Biochemist: How does a small helical protein grip a surface of β-strands and loops, where tyrosines and valines mix with lysines and arginines? Our target is a PD(D/E)XK endonuclease domain-containing protein from the Parcubacteria group.

The target sequence: MLMNKMNLHRATVKRVTQQLRRIGASVQRQNPTQVGYDLLVNGSIRVAVKAARPTLQHKRVSVDGHSYQYQHIAWCFNFHRHGRFRRDQWYADVIVCVQLKAAGQKPLVIPVQNITGKTLIVLKNRRGYAGRYTQYRDAWHHILRDKRAA

The starting minibinder: SNIAELLDEELKKELLALVEDLVTGKKSGDEVVMEIKEKFLAKSGDDDIADEAEKLAASIVMKSSEAAKKSPDAGVKAFDKVISDKEEAHSQ

In silico complex, binder last:
């Protein structure tokens, strides 16, 4: 059964909530249309949740003067809108990126200040590679850390 | 970037296995390009070699597939030559 985008996002937010509660966090669901993020964690940490479905990408490569074309499956997370960072980055402290239909791949838990590009493209990878964001796999401590500590 | 520095014996064995799947028809060229690229990216730990990995993977698949029209052994020999040429260019 194909779920629409809103239902997939809601289900993903529920999964992230359950994971955070499982590791001992208090989690208050938010209305992202009103506040710009999905979850308030431990009363202070604003969390936005992003879900991506796998997409088929077409690539073209020049080899010895010949064009080679191939396709691969990737998860694409967009961190900006209309050439700017997305609003959720400006209203959230941490972005949680979830690859749908990616068995064995833990969510990426990325502090907004560590997002350096407009997109993240994750290729299918059994070792969990996510480019410069690989360190954020299952990194829930970034949500549980008090960001106001000096 | 020096993807040739990533070509240790372990990686070369993994690439050979993918080429053997290619030349025997167990995997398509598209699958093998993607898997070779993925092995380089995993070995590197970052994505700044992605373009060079893609070019090498495509070169391997194109040349091994063309040679494999004559025989699977010719396809493997073509792979060996692509790797040896890459290593030779790096050492110069």

Structural biologist: It has to cover nonpolar groups while giving polar ones a partner. Initially, its second and third helices lie against the target's Val61, Val63, Tyr68 and Tyr70. All structures and binding effects we discuss are predicted rather than measured.

Biochemist: With that binder as the baseline, what happens on changing its valine 61 to methionine and methionine 62 to tryptophan?

Structural biologist: Computed binding goes down. In the baseline, both third-helix residues rest on the target's Tyr68, and Met62 also reaches Val63 and His66. The mutant has no reliable placement, so crowding by the larger side chains is only an inference.

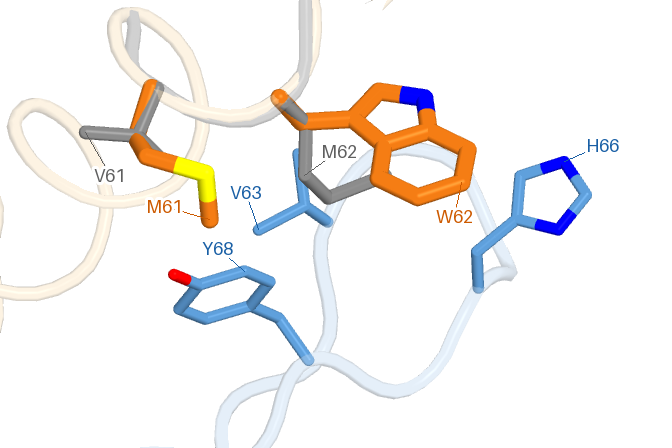
Valine 61 to methionine and methionine 62 to tryptophan near the target's Val63, His66 and Tyr68, with old side chains gray, new ones orange and target residues blue. These views use one predicted model apiece and draw its polar contacts as dashes; the description keeps to bonds found in a majority of the models.

Biochemist: And glycine 29 to phenylalanine with aspartate 30 to arginine, in the second helix?

Structural biologist: That mutant is inferior by the score. Gly29 grazes the target's Tyr68, and Asp30 lies against Tyr70. The replacements add considerable bulk beside those rings, but without a dependable pose neither can be singled out.

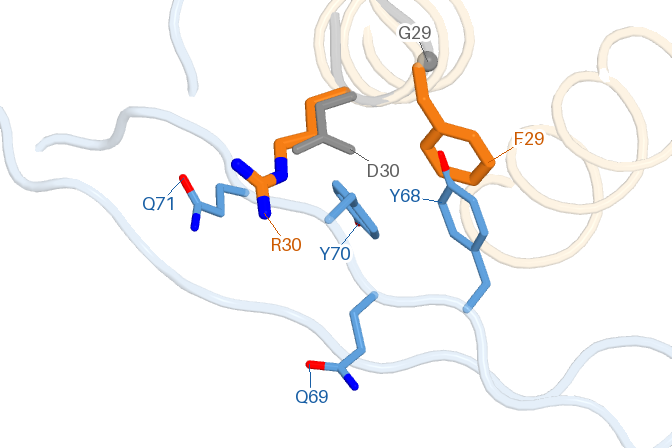
Glycine 29 to phenylalanine and aspartate 30 to arginine beside the target's Tyr68 and Tyr70.

Biochemist: What about methionine 34 to glutamine, aspartate 46 to tyrosine and aspartate 47 to methionine?

Structural biologist: The modelled interface deteriorates. Baseline Met34 leans on the target's His72, Asp47 brushes Arg132, and the loop residue Asp46 has no stable partner. The mutant's position is uncertain; removing acids near a basic surface may contribute.

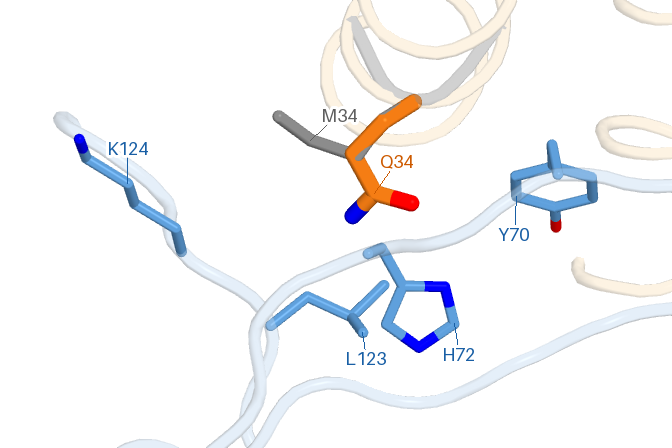
Methionine 34 to glutamine near the target's Tyr70 and His72.

Biochemist: Suppose we change aspartate 30 to tyrosine and alanine 42 to glutamate?

Structural biologist: Computed binding goes down, and no clear pose emerges. Ala42, late in the second helix, has no lasting contact to lose. A ring replacing Asp30 may fit poorly against the target's Tyr70, though the mutations aren't separated.

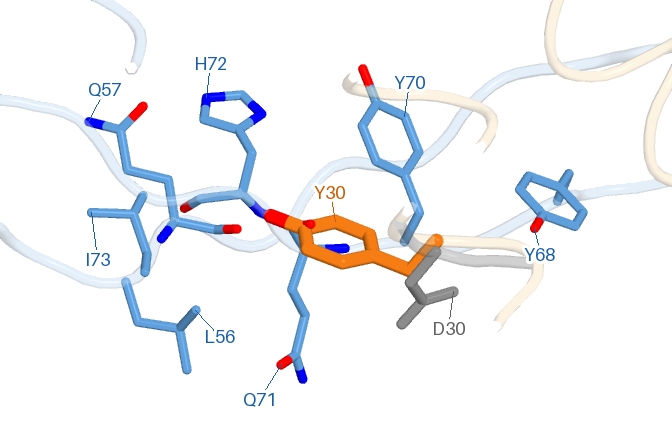
Aspartate 30 to tyrosine among the target's Tyr68, Tyr70 and His72.

Biochemist: How about aspartate 30 to asparagine and methionine 62 to valine?

Structural biologist: The modelled interface improves, and this becomes the baseline. Position 30 leaves the target's Tyr70 to lie against Gln69 and hydrogen-bond to its backbone. An amide can donate hydrogen bonds as well as accept them, which may suit a strand edge. The smaller Val62 still touches the target's Val63, His66 and Tyr68.

Elsewhere, binder Met34 shifts from His72 to Tyr70, Ala42 meets Tyr129, and Ala58 reaches Val63. Binder Glu54 loses its salt bridge to Lys59, and Lys55 leaves the target's Val61. The credit belongs to the pair of mutations.

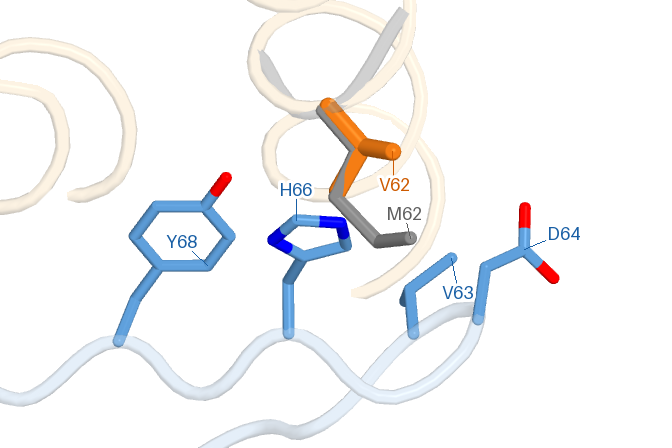
Methionine 62 to valine beside the target's Val63, His66 and Tyr68.

Biochemist: From there, glutamate 20 to isoleucine, asparagine 30 to aspartate and alanine 42 to isoleucine?

Structural biologist: By the score, that is far inferior, with no trustworthy pose. Glu20, in the first helix, has no regular partner, while Ala42 touches the target's Tyr129. Restoring aspartate removes the amide that bonds to Gln69's backbone, a plausible but unisolated cause.

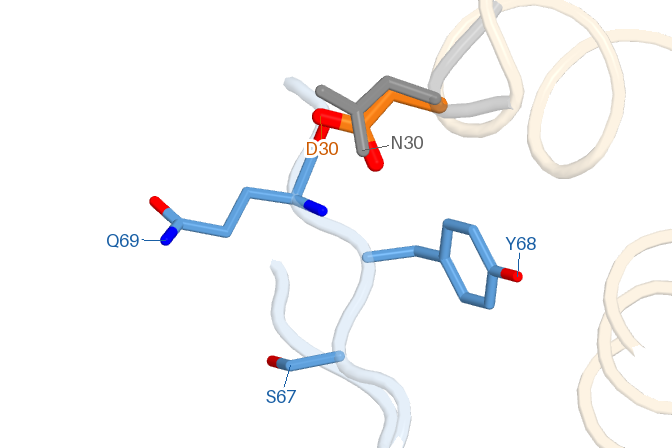
Asparagine 30 to aspartate near the target's Ser67, Tyr68 and Gln69.

Biochemist: What do aspartate 46 to lysine, aspartate 48 to tyrosine and serine 59 to glutamate do?

Structural biologist: Computed binding goes down sharply. Baseline Asp46 only skims the target's Arg132, Ser59 skims Val63, and Asp48 holds nothing consistently. Such light contacts explain little, and the mutant's placement is unresolved. Lysine near Arg132 might be repelled.

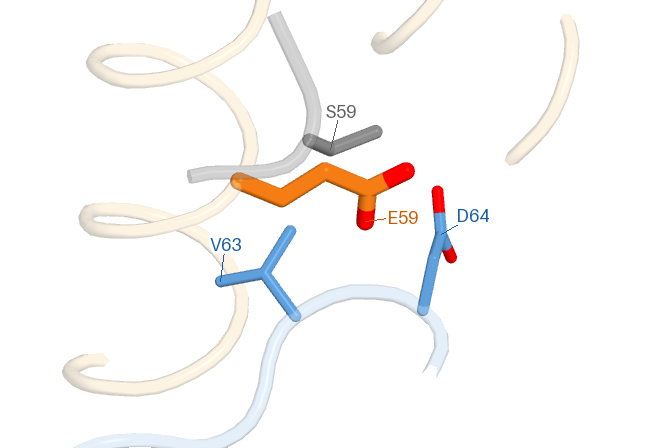
Serine 59 to glutamate near the target's Val63 and Asp64.

Biochemist: And glycine 45 to aspartate alone?

Structural biologist: It is inferior by the score. Gly45 lies in the loop between the second and third helices, just touching the target's Gly131. The mutant has no convincing pose. Glycine permits close approach and unusual backbone angles, and this turn may need either.

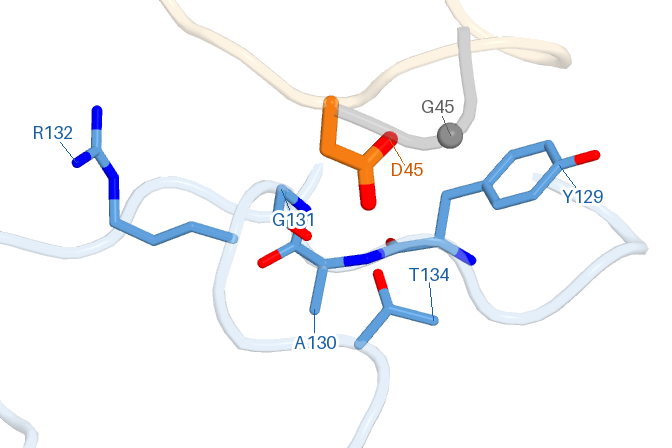
Glycine 45 to aspartate near the target's Tyr129, Gly131 and Arg132.

Biochemist: What of aspartate 47 to leucine with aspartate 48 to arginine, where the third helix begins?

Structural biologist: The modelled interface deteriorates badly, leaving the pose in doubt. Baseline Asp47 lightly touches the target's Ile121, and Asp48 has no fixed partner. Leucine might look suited to Ile121, but the pair makes the binder more positive near a basic region and removes acids that can stabilize a helix's start.

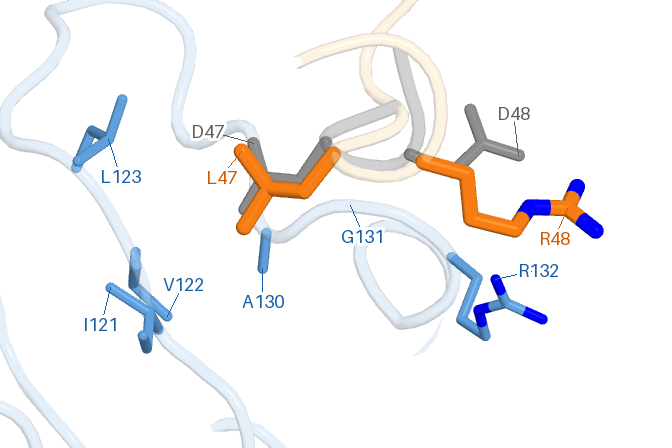
Aspartate 47 to leucine and aspartate 48 to arginine near the target's Ile121, Leu123 and Arg132.

Biochemist: What does glutamate 54 to isoleucine do by itself?

Structural biologist: Computed binding goes down steeply. From the third helix, Glu54 lies against the target's Val61 and Tyr70 and hydrogen-bonds to that tyrosine. Isoleucine's side chain cannot make that bond. No firm pose remains, but I infer that this position needs a polar tip as well as a nonpolar stem.

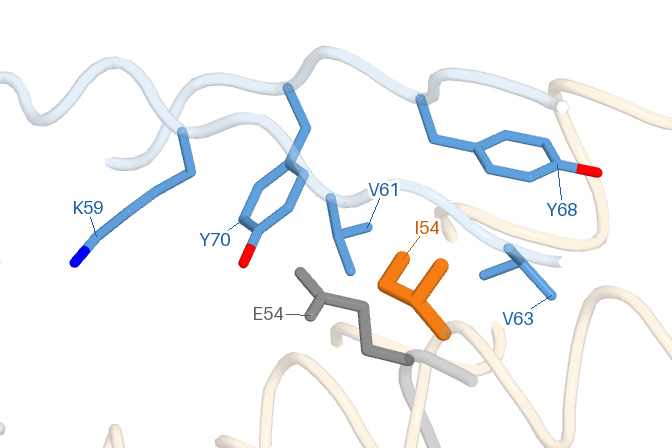
Glutamate 54 to isoleucine among the target's Lys59, Val61 and Tyr70.

Biochemist: And aspartate 47 to leucine combined with glutamate 54 to isoleucine?

Structural biologist: Far inferior by the score, again without a settled pose. Leucine beside the target's Ile121 doesn't make up for removing Tyr70's hydrogen-bond partner. Since Ile54 alone causes a large drop, we learn little about Leu47 itself.

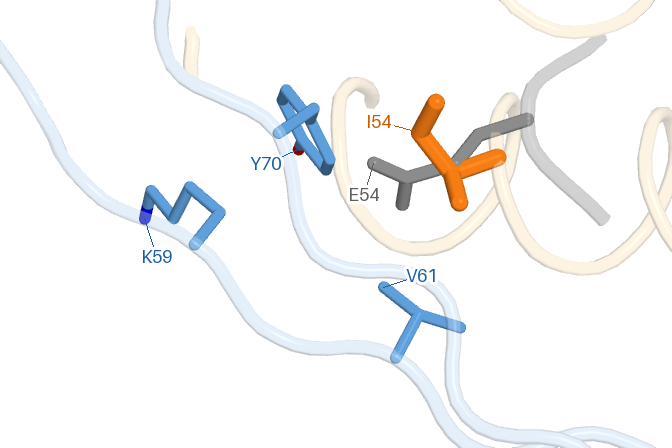
Glutamate 54 to isoleucine beside the target's Lys59, Val61 and Tyr70.

Biochemist: How does a mutant with asparagine 30 to threonine, leucine 41 to proline and aspartate 47 to isoleucine fare?

Structural biologist: Its modelled interface deteriorates greatly, and it can't be placed with confidence. Threonine may not reproduce Asn30's bond to the target's Gln69. Proline could distort the second helix where Leu41 brushes Leu123, and isoleucine brings a branched side chain beside Ile121. Any of these could matter.

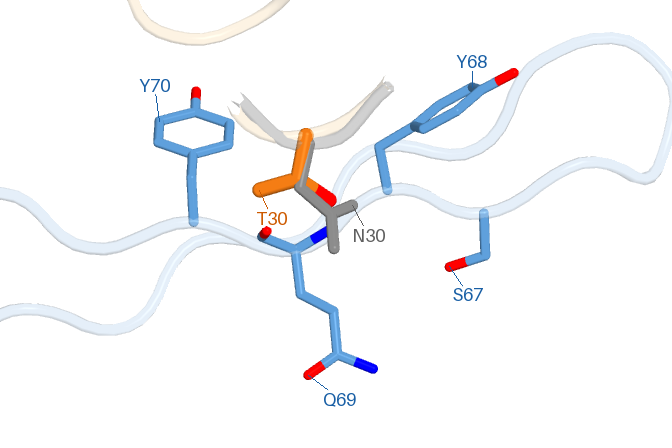
Asparagine 30 to threonine near the target's Tyr68, Gln69 and Tyr70.

Biochemist: What about glutamate 66 to lysine, in the third helix?

Structural biologist: Computed binding goes up substantially, so this is the new baseline. Binder Glu66 hydrogen-bonds to the target's His66, whereas Lys66 has no persistent contact. The gains lie elsewhere: binder Lys37 meets His72, Leu41 settles on Leu123, and Ala42 forms a backbone-to-backbone hydrogen bond with Gly131. Perhaps releasing His66 lets the binder seat differently, but the local contacts don't explain the result.

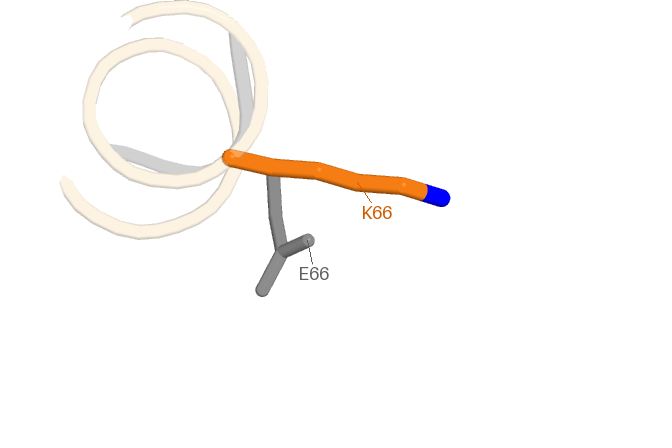
Glutamate 66 to lysine, with no target residue near enough to be drawn.

Biochemist: On that background, methionine 34 to lysine, alanine 42 to glutamate and aspartate 47 to glycine?

Structural biologist: This mutant is superior by the score and becomes the baseline. Lys34 keeps methionine's contact with the target's Tyr70 and adds a hydrogen bond to Gln71's backbone. Glu42 gives up Tyr129 but keeps the backbone bond to Gly131. Where Asp47 lay against the target's Thr119 and Ile121, Gly47 uses its backbone to bond with Thr119's backbone and side chain.

Binder Asp48 now hydrogen-bonds to Thr119 and the backbone of Lys118, while Lys37 leaves His72. Glycine may let the main chains approach, though no mutation is isolated. Glu42 also appeared in an inferior mutant, so its own effect is unknown.

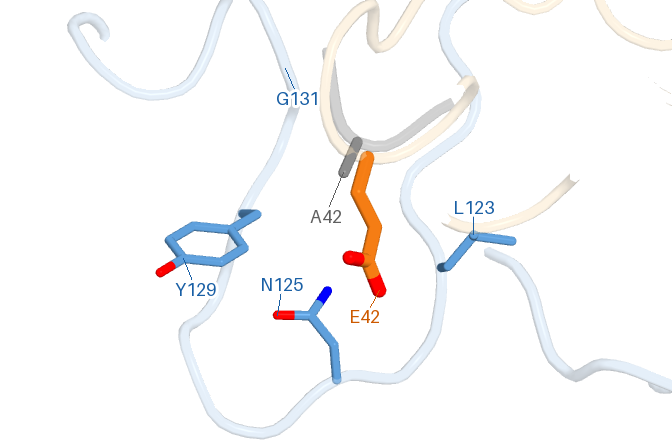
Alanine 42 to glutamate near the target's Leu123, Tyr129 and Gly131.

Biochemist: And lysine 43 to glycine, near the end of the second helix?

Structural biologist: The modelled interface deteriorates. Lys43 only grazes the target's Gly131 and Arg132, and glycine has no steady contact. However, binder Ser44 loses its backbone bond with Arg132, and Asp48 loses a hydrogen bond to Thr119. Glycine probably loosens the helix end that positions them.

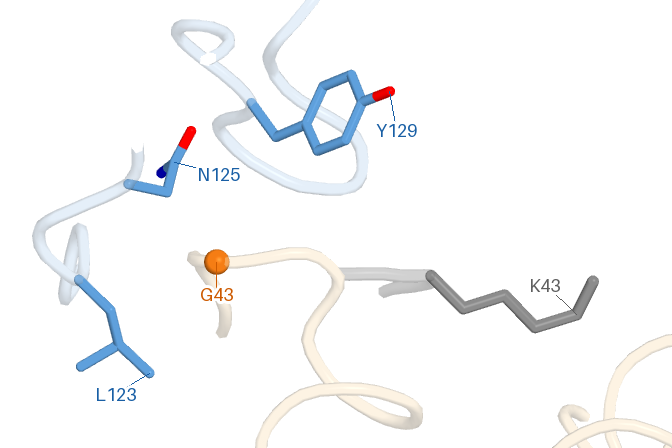
Lysine 43 to glycine near the target's Leu123, Asn125 and Tyr129.

Biochemist: Which design is best overall?

Structural biologist: The one carrying Asn30, Lys34, Glu42, Gly47, Val62 and Lys66. It is far superior to the start by the score, and its interface is confidently predicted.

Its sequence: SNIAELLDEELKKELLALVEDLVTGKKSGNEVVKEIKEKFLEKSGDGDIADEAEKLAASIVVKSSKAAKKSPDAGVKAFDKVISDKEEAHSQ

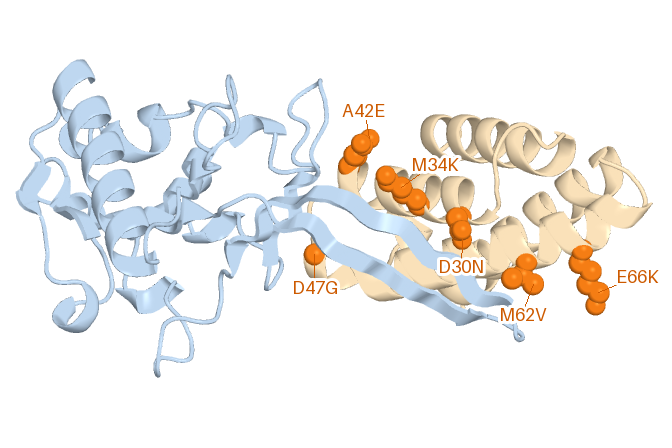
The whole final complex, with the target pale blue, the binder pale orange and side chains that differ from the start as orange spheres.

Biochemist: So what does this target want from a binder?

Structural biologist: The predictions favor compact nonpolar residues, the binder's Val33, Ala58, Val61 and Val62, over the patch formed by the target's Val61, Val63, Tyr68 and Tyr70, with binder Leu41 on Leu123. Around them they favor hydrogen-bonding side chains: binder Glu54 and Lys37 to Tyr70, Asn30 and Lys34 to the backbones of Gln69 and Gln71, and Asp48 to Thr119.

They also favor close backbone pairing, with binder Glu42, Ser44, Gly45 and Gly47 meeting the target's Gly131, Arg132, Ile121 and Thr119, respectively. At binder position 66, they prefer lysine to glutamate.

Single mutations argue against isoleucine at 54, aspartate at 45 and glycine at 43. Less certainly, because they come only in combinations, the predictions discourage bulky residues at 29, 30, 61 and 62, large hydrophobic ones at 47, proline at 41 and replacing Asp48.